# Reshaping a nanobody against an Aha1-like domain

The target is an Activator of Hsp90 ATPase homologue 1/2-like C-terminal domain-containing protein from Alphaproteobacteria. The site lies mostly on its beta strands, where hydrophobic side chains sit among charged ones.

Target sequence: MSERIEQEEIINASAADIYAALTQADIFREMTGPPAEISADEGGEFSLFGGFITGRNIELVSGVRLVQAWRSKSWDEGVYSVVLFTFEEADGKTLVKLVHTGFPVDQKPHLEEGWHKNYWSNLSQKFG

Starting nanobody: EVQLVESGGGLVQPGGSLRLSCAASGVTSSNGIMGWFRQAPGKGREFVATHTRRGSDERTNYADSVKGRFTISRDNAGNSVYLQMNSLRAEDTAVYYCLFVAFDYVRPRDDQIYWGQGTQVTVSS

A model of the two together, with the target as the first chain:
Amino acid sequence: MSERIEQEEIINASAADIYAALTQADIFREMTGPPAEISADEGGEFSLFGGFITGRNIELVSGVRLVQAWRSKSWDEGVYSVVLFTFEEADGKTLVKLVHTGFPVDQKPHLEEGWHKNYWSNLSQKFG
Amino acid sequence: EVQLVESGGGLVQPGGSLRLSCAASGVTSSNGIMGWFRQAPGKGREFVATHTRRGSDERTNYADSVKGRFTISRDNAGNSVYLQMNSLRAEDTAVYYCLFVAFDYVRPRDDQIYWGQGTQVTVSS
């Protein structure tokens, strides 16, 4: 089996608001800073962090689950991984879980740090 | 433990057809995403097609490069997925990996991602 990353954070917002921040380009760009383009349809392409992260949305169930074919531009051409976000809302807060697998094995430490630095930190600052 | 076994790969001439199969075992529910990624020599995995089942709701998704040529389908039990590949081209040459994203409707955080071992497709004259 490929290496995998599993992370989770409790974010002080509704599942719907967090989901919107991850799937709507204007919200993602405002939250993170660099340019973002997102087609929020199944099969829609995205380009995040000024094009450093690109991919395609595979499954979009608002406030429940988001599945992406996801890659760093630094990876060899055509290399993609699979990212799964799930959302469980309780008491005005949401447990957001990430499962990431299929990435180049040597990338694991960089990706683990990157998820914290570039995703969780921004979500917490936006909603916290 | 969930295991995915692909089959149906082989050597075919350009313009030909192949049908890939992927059988899942060790699953407790047929709901979720089943699909295909492919990896050409020296390259990473490319998205090809997915079939999502959520109860009676079923949806398919295709990469632009394969639309109109490839068709994904899933058996009634939902434990097997198929990829009918028509009008094959040299650039379709790759190892094709089965993907299964298993949904847990009681606790979505228990959703899991599984990959198969791959089946080789070679399109060459």
């Amino acid at each position: 089996m490929s290496e995998r990353i599993e992370q989770e954070e409790i974010i002080n917002a509704s599942a719907a608001d967090i989901y919107a921040a991850l799937t709507q380009a204007d919200i993602f760009r405002e939250m993170t800073g660099p340019p973002a383009e997102i087609s929020a349809d199944e099969g829609g392409e995205f380009s995040l962090f000024g094009g450093f992260i690109t991919g395609r949305n595979i499954e979009l169930v608002s406030g429940v689950r988001l599945v992406q074919a996801w890659r760093s531009k630094s990876w060899d051409e055509g290399v993609y991984s699979v990212v799964l976000f799930t959302f469980e809302e309780a008491d005005g807060k949401t447990l957001v879980k990430l499962v990431h697998t299929g990435f180049p094995v040597d990338q694991k430490p960089h990706l683990e740090e990157g998820w914290h630095k570039n995703y969780w930190s921004n979500l917490s600052q936006k909603f916290g | 433990e969930v295991q995915l076994v692909e089959s149906g790969g082989g050597l075919v001439q350009p313009g030909g057809s192949l049908r890939l199969s992927c059988a899942a075992s060790g699953v407790t529910s047929s709901n979720g995403i089943m699909g295909w990624f492919r990896q050409a020599p020296g390259k990473g995995r490319e998205f090809v097609a997915t079939h999502t089942r959520r109860g009676s709701d079923e949806r398919t998704n295709y990469a632009d490069s394969v639309k109109g040529r490839f068709t994904i389908s899933r058996d009634n039990a939902g434990n097997s997925v198929y990829l009918q590949m028509n009008s094959l081209r040299a650039e379709d040459t790759a190892v094709y990996y089965c993907l299964f994203v298993a949904f847990d409707y009681v606790r979505p955080r228990d959703d899991q991602i599984y990959w198969g071992q791959g089946t080789q497709v070679t399109v060459s004259s």

Numbering runs sequentially along each chain rather than by an antibody scheme. All structures and binding outcomes here were computed, and none was tested by experiment. Each variant was made from, and compared with, the best design so far, called the template. Swaps always refer to the binder.

## 1. I113->T, Y114->F

In CDR3, I113 packed against target V82, L84, V99 and T101, and its backbone hydrogen-bonded to target R4. Y114 had no steady contact.

My prediction was that these swaps left binding about unchanged, so the template stayed. T113 kept only target V82 and T101, and F114 remained uninvolved. The lost contacts carried surprisingly little apparent cost.

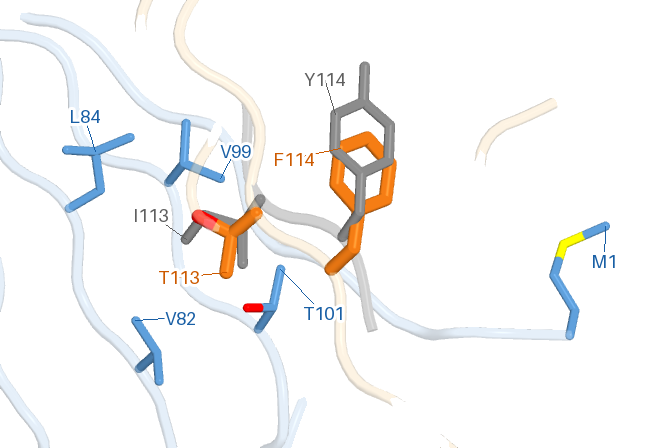
I113->T and Y114->F with target V82, L84, V99 and T101; old side chains are gray, new ones orange and target residues blue. Each close-up shows one of several predicted models, with close polar atoms joined by dashes; the text goes by what most predictions agree on, which may be fewer bonds.

## 2. T50->K, T52->L, Y105->F, D111->F

In CDR2, T50 rested on target I58 and T52 grazed target E59. In CDR3, Y105 brushed target R65, while D111 formed a salt bridge with it and touched target T86.

This variant was predicted to bind far worse and was dropped. It had no reliable pose. Lysine beside hydrophobic target I58, or added bulk at 111, may have been responsible.

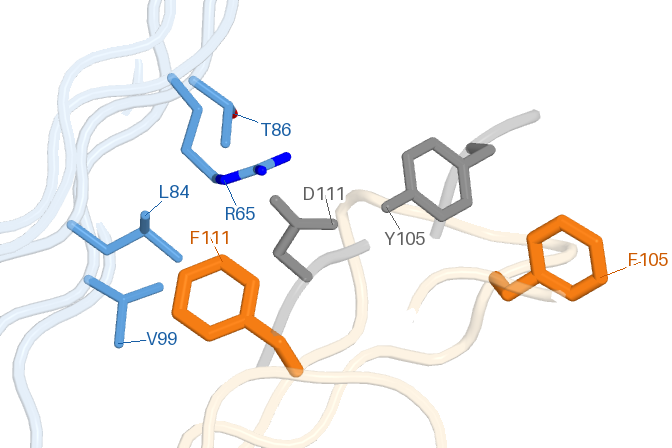
D111->F and Y105->F with target R65, L84, T86 and V99.

## 3. D57->S

D57, in CDR2, had no lasting contact with the target.

Predicted affinity improved, and this variant became the template. S57 made no steady contact either, so contacts do not explain the gain. Removing a negative charge may have suited an acidic target surface.

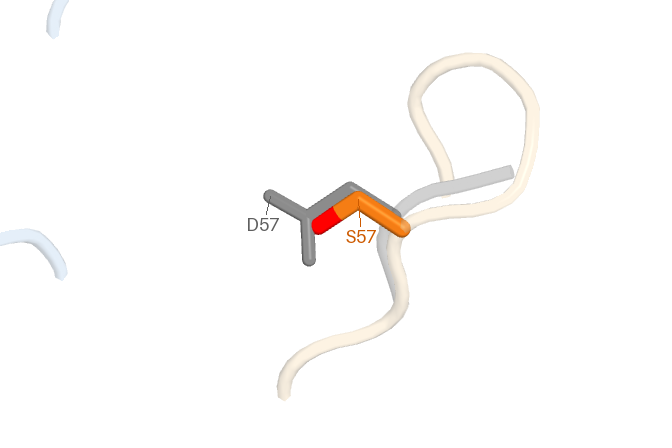
D57->S, with the old binder laid onto the new pose and no target residue close enough to draw.

## 4. S56->G, A102->T, Y105->P, R109->A

S56 in CDR2 and A102 in CDR3 had no steady contacts, and Y105 grazed target R65. R109 formed a salt bridge with target E88, packed against target L95 and hydrogen-bonded through its backbone to target K97.

The computed effect on binding was positive, and all four swaps joined the template. G56, T102 and P105 made no steady contacts, while A109 kept the backbone bond. Binder R107 took over the bridge to target E88, binder V101 gained target L84, and binder P108 left target T86. CDR3 apparently resettled, though no single swap can be credited.

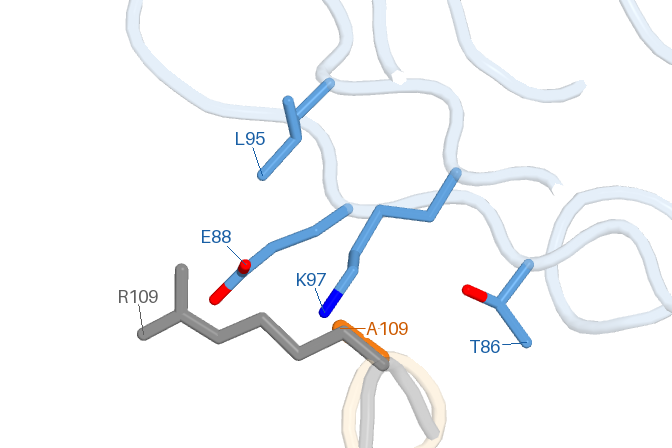
R109->A with target T86, E88, L95 and K97.

## 5. D111->G

D111 held its salt bridge to target R65 and lay against target L84 and T86.

With glycine installed, the design was expected to be a far superior binder and became the template. G111 only skimmed target R65 and L84. Binder I33 and T52 now packed on target E59 in place of binder R54 and F103. Binder Y62 gained a backbone hydrogen bond to target R56, while binder A109 lost its own to target K97.

A carboxylate pressed against leucine may have cost more than its salt bridge repaid, or glycine may have let the loop settle better.

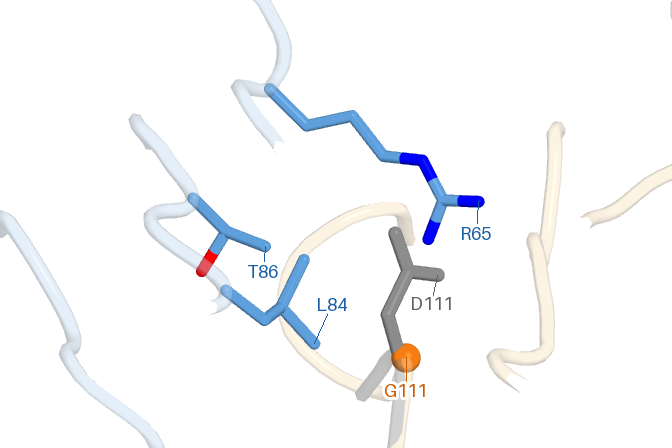
D111->G with target R65, L84 and T86.

## 6. R59->G, L99->N, G111->Q, I113->T

R59 in CDR2 touched target E42, and L99 in CDR3 packed on target V82. G111 skimmed target R65 and L84, and I113 covered the hydrophobic patch around target V82.

The forecast was a severe impairment, and the template stayed. No dependable pose emerged. Threonine at 113 had been tolerated before, but making 99 polar as well, or restoring a side chain at 111, may have been too much.

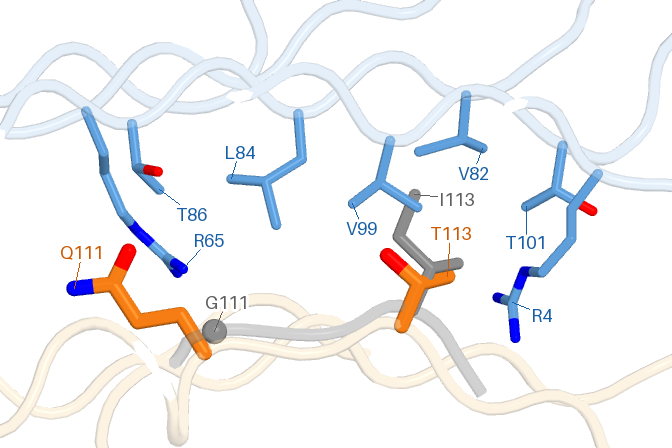
I113->T and G111->Q, laid onto the earlier design's pose, with target R4, R65, V82, L84, T86, V99 and T101.

## 7. I33->K, V101->Y, P108->M, A109->T

I33 in CDR1 packed against target I58, E59 and V67. In CDR3, V101 met target V67 and L84, P108 met target V64, and A109 met target K97.

I predicted that these swaps greatly weakened binding, and they were discarded. The binder could not be placed with confidence. A charge at 33 and a large ring at 101, both facing hydrophobic target V67, were plausible culprits.

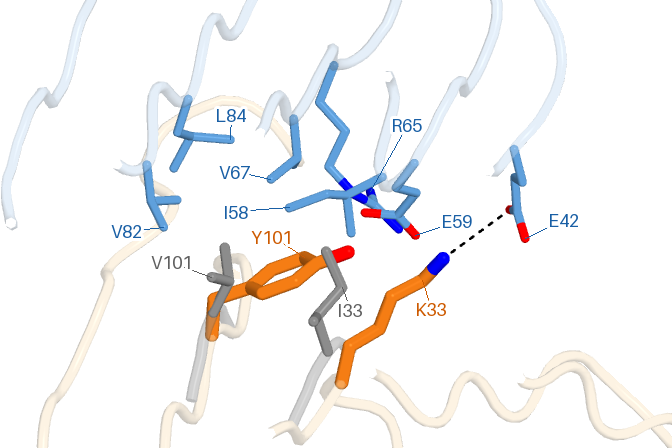
V101->Y and I33->K with target I58, E59, R65, V67, V82 and L84.

## 8. N31->D

N31, in CDR1, made no steady target contact.

The variant was modelled as binding about as well, leaving the template in place. D31 also stayed clear of the target, which probably explains why its charge mattered little.

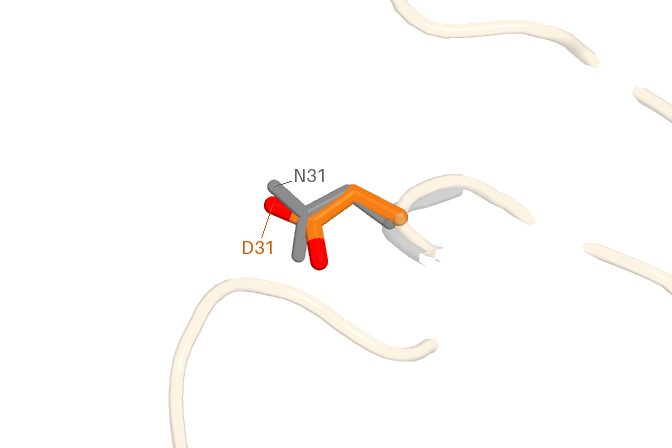
N31->D, with no target residue near enough to draw.

## 9. G32->S, F103->I, G111->Y, I113->W

G32 in CDR1 brushed target R65, and F103 in CDR3 lay against target V64 and R65. G111 grazed target R65 and L84, beside I113 on the hydrophobic patch.

Computed affinity worsened sharply, and nothing was kept. The pose was uncertain. Two large aromatics at 111 and 113 may have overcrowded the sheet, though the other swaps could have contributed.

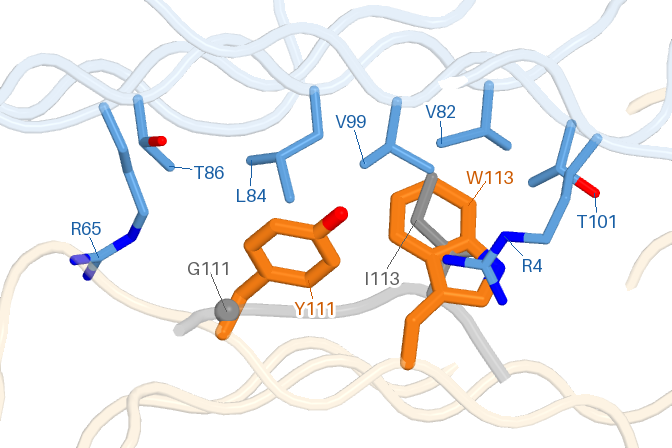
I113->W and G111->Y with target R4, R65, V82, L84, T86, V99 and T101.

## 10. T102->A, F103->Y

The backbone of T102 now hydrogen-bonded to target R65, and F103 packed on target V64 and R65.

The predicted effect on binding was negative, so the template stayed. A102 preserved the backbone bond, while Y103 kept target R65 but lost target V64. Either that loss or a change in loop shape without threonine could have been the cause.

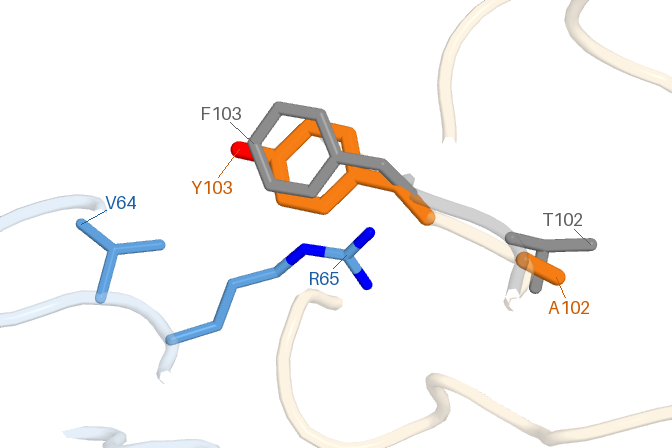
F103->Y and T102->A with target V64 and R65.

## 11. R54->I

R54, in CDR2, formed salt bridges with target E42 and E59 and packed on target V61.

With isoleucine installed, the design was expected to be a much inferior binder and was rejected. No convincing pose remained. Isoleucine cannot pair with glutamates, so this lone swap suggested that arginine anchored CDR2 to the acidic patch.

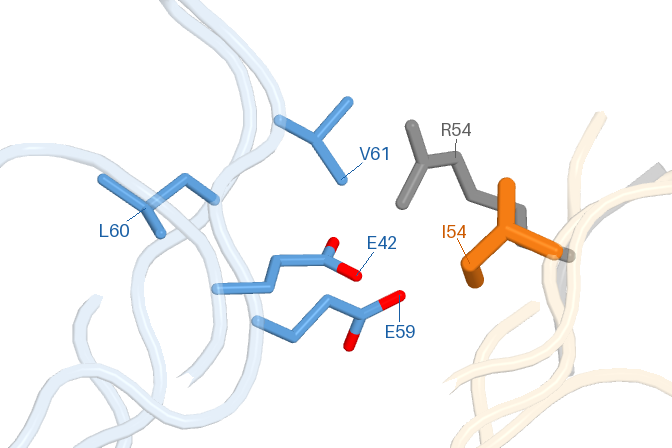
R54->I, laid onto the earlier design's pose, with target E42, E59, L60 and V61.

## 12. V101->I

V101 sat against target V67 and L84.

The prediction was a large impairment, and valine stayed. I101 only grazed target V67, V82 and L84. Binder T102 lost its bond to target R65, and binder P108 left target V64. Binder F103 reached target L84, and binder D110 paired with target K97, but binder R107 also approached that positive charge. One extra carbon apparently displaced the loop from a snug fit.

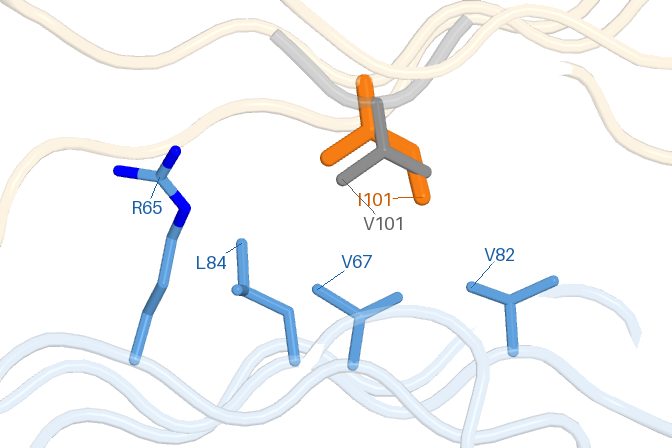
V101->I with target R65, V67, V82 and L84.

## 13. T102->E

T102 engaged target R65 through its backbone.

My prediction was that glutamate weakened binding greatly, so it was not kept. The backbone bond survived, and binder W115 lost touch with target G102. Such small contact changes hardly explain the drop; threonine may have supported the loop's shape.

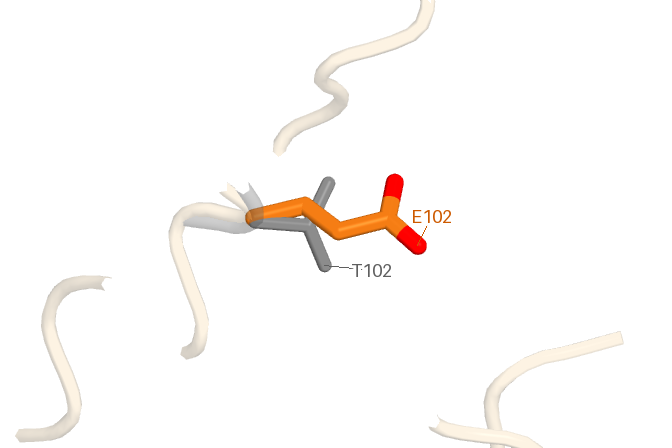
T102->E, with no target residue close enough to draw.

## 14. I33->V, F103->Y

I33 packed on target I58, E59 and V67, and F103 on target V64 and R65.

This variant was predicted to bind better and became the template. V33 kept the same partners, while Y103 held target R65 and traded target V64 for V61. Tyrosine had also appeared in the unfavorable variant 10, so its value may depend on having valine at 33 or threonine at 102, or the gain may have come from valine.

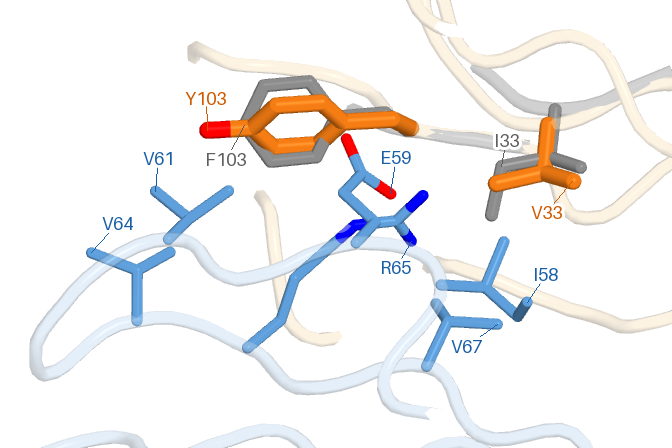
I33->V and F103->Y with target I58, E59, V61, V64, R65 and V67.

## 15. V101->Y, Y103->L

V101 rested on target V67 and L84, and Y103 on target V61 and R65.

Modelled affinity fell steeply, and the template stayed. No trustworthy pose was found. Since even isoleucine had fared badly at 101, crowding by tyrosine was a likely cause, though losing the ring at 103 may have added to it.

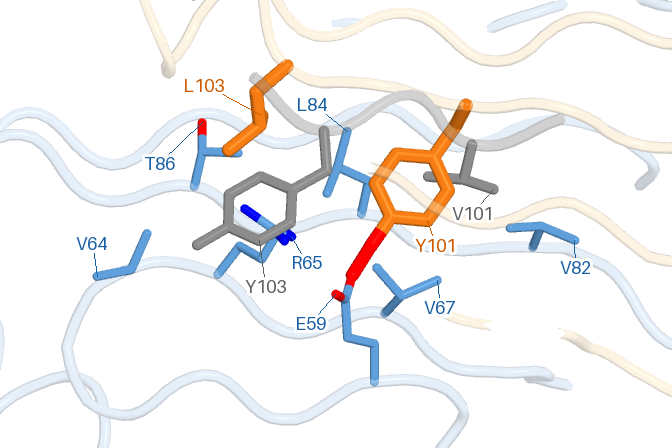
V101->Y and Y103->L with target V64, R65, V67, V82 and L84.

## 16. R59->N

Binder R59 made only glancing contact with target E42.

The computed effect on binding was neutral, and the template was retained. N59 packed on target E42, and binder R107 regained its salt bridge with target E88. The charge at 59 seemed dispensable, perhaps because binder R54 already paired with target E42.

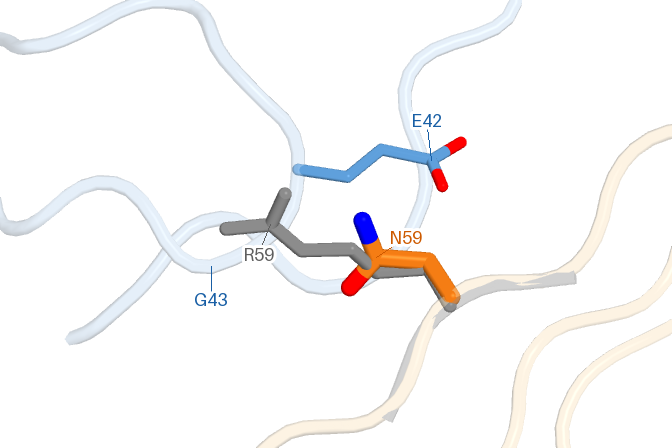
R59->N with target E42 and G43.

## What the target wants from a binder

The best design was variant 14, carrying I33->V, S56->G, D57->S, A102->T, F103->Y, Y105->P, R109->A and D111->G. It was predicted to bind far better than the start, with a confidently modelled interface.

Final sequence: EVQLVESGGGLVQPGGSLRLSCAASGVTSSNGVMGWFRQAPGKGREFVATHTRRGGSERTNYADSVKGRFTISRDNAGNSVYLQMNSLRAEDTAVYYCLFVTYDPVRPADGQIYWGQGTQVTVSS

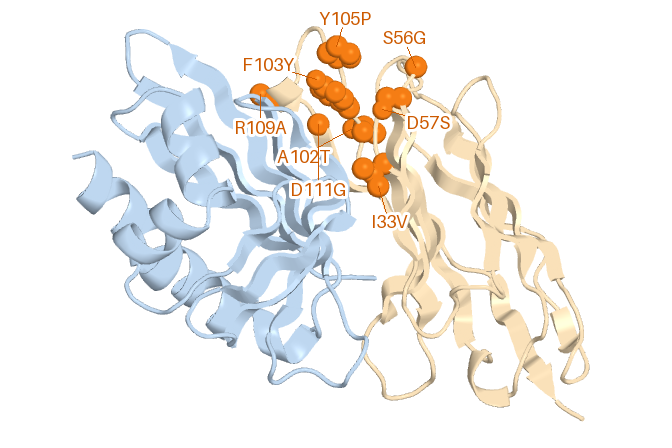
The final complex, with the target pale blue, the binder pale orange and side chains that differ from the start as orange spheres.

The predictions favored compact hydrophobic side chains on the sheet: binder V33 on target I58 and V67, and binder V101 on target V67 and L84. Binder L99, I113 and framework F37 and W115 covered target V82, although 113 tolerated threonine in one variant. Framework R45 and F47 added backbone hydrogen bonds to target Y80 and G78.

Around that core, the predictions favored arginine at binder 54 beside target E42 and E59, threonine at 102, an aromatic ring at 103 against target R65, and glycine at 111. They disfavored enlarging binder 101, making 54 hydrophobic, and placing acidic residues at 57, 102 or 111. A salt bridge was not always worth keeping: here, a close fit to the sheet appeared to matter more than pairing every charge.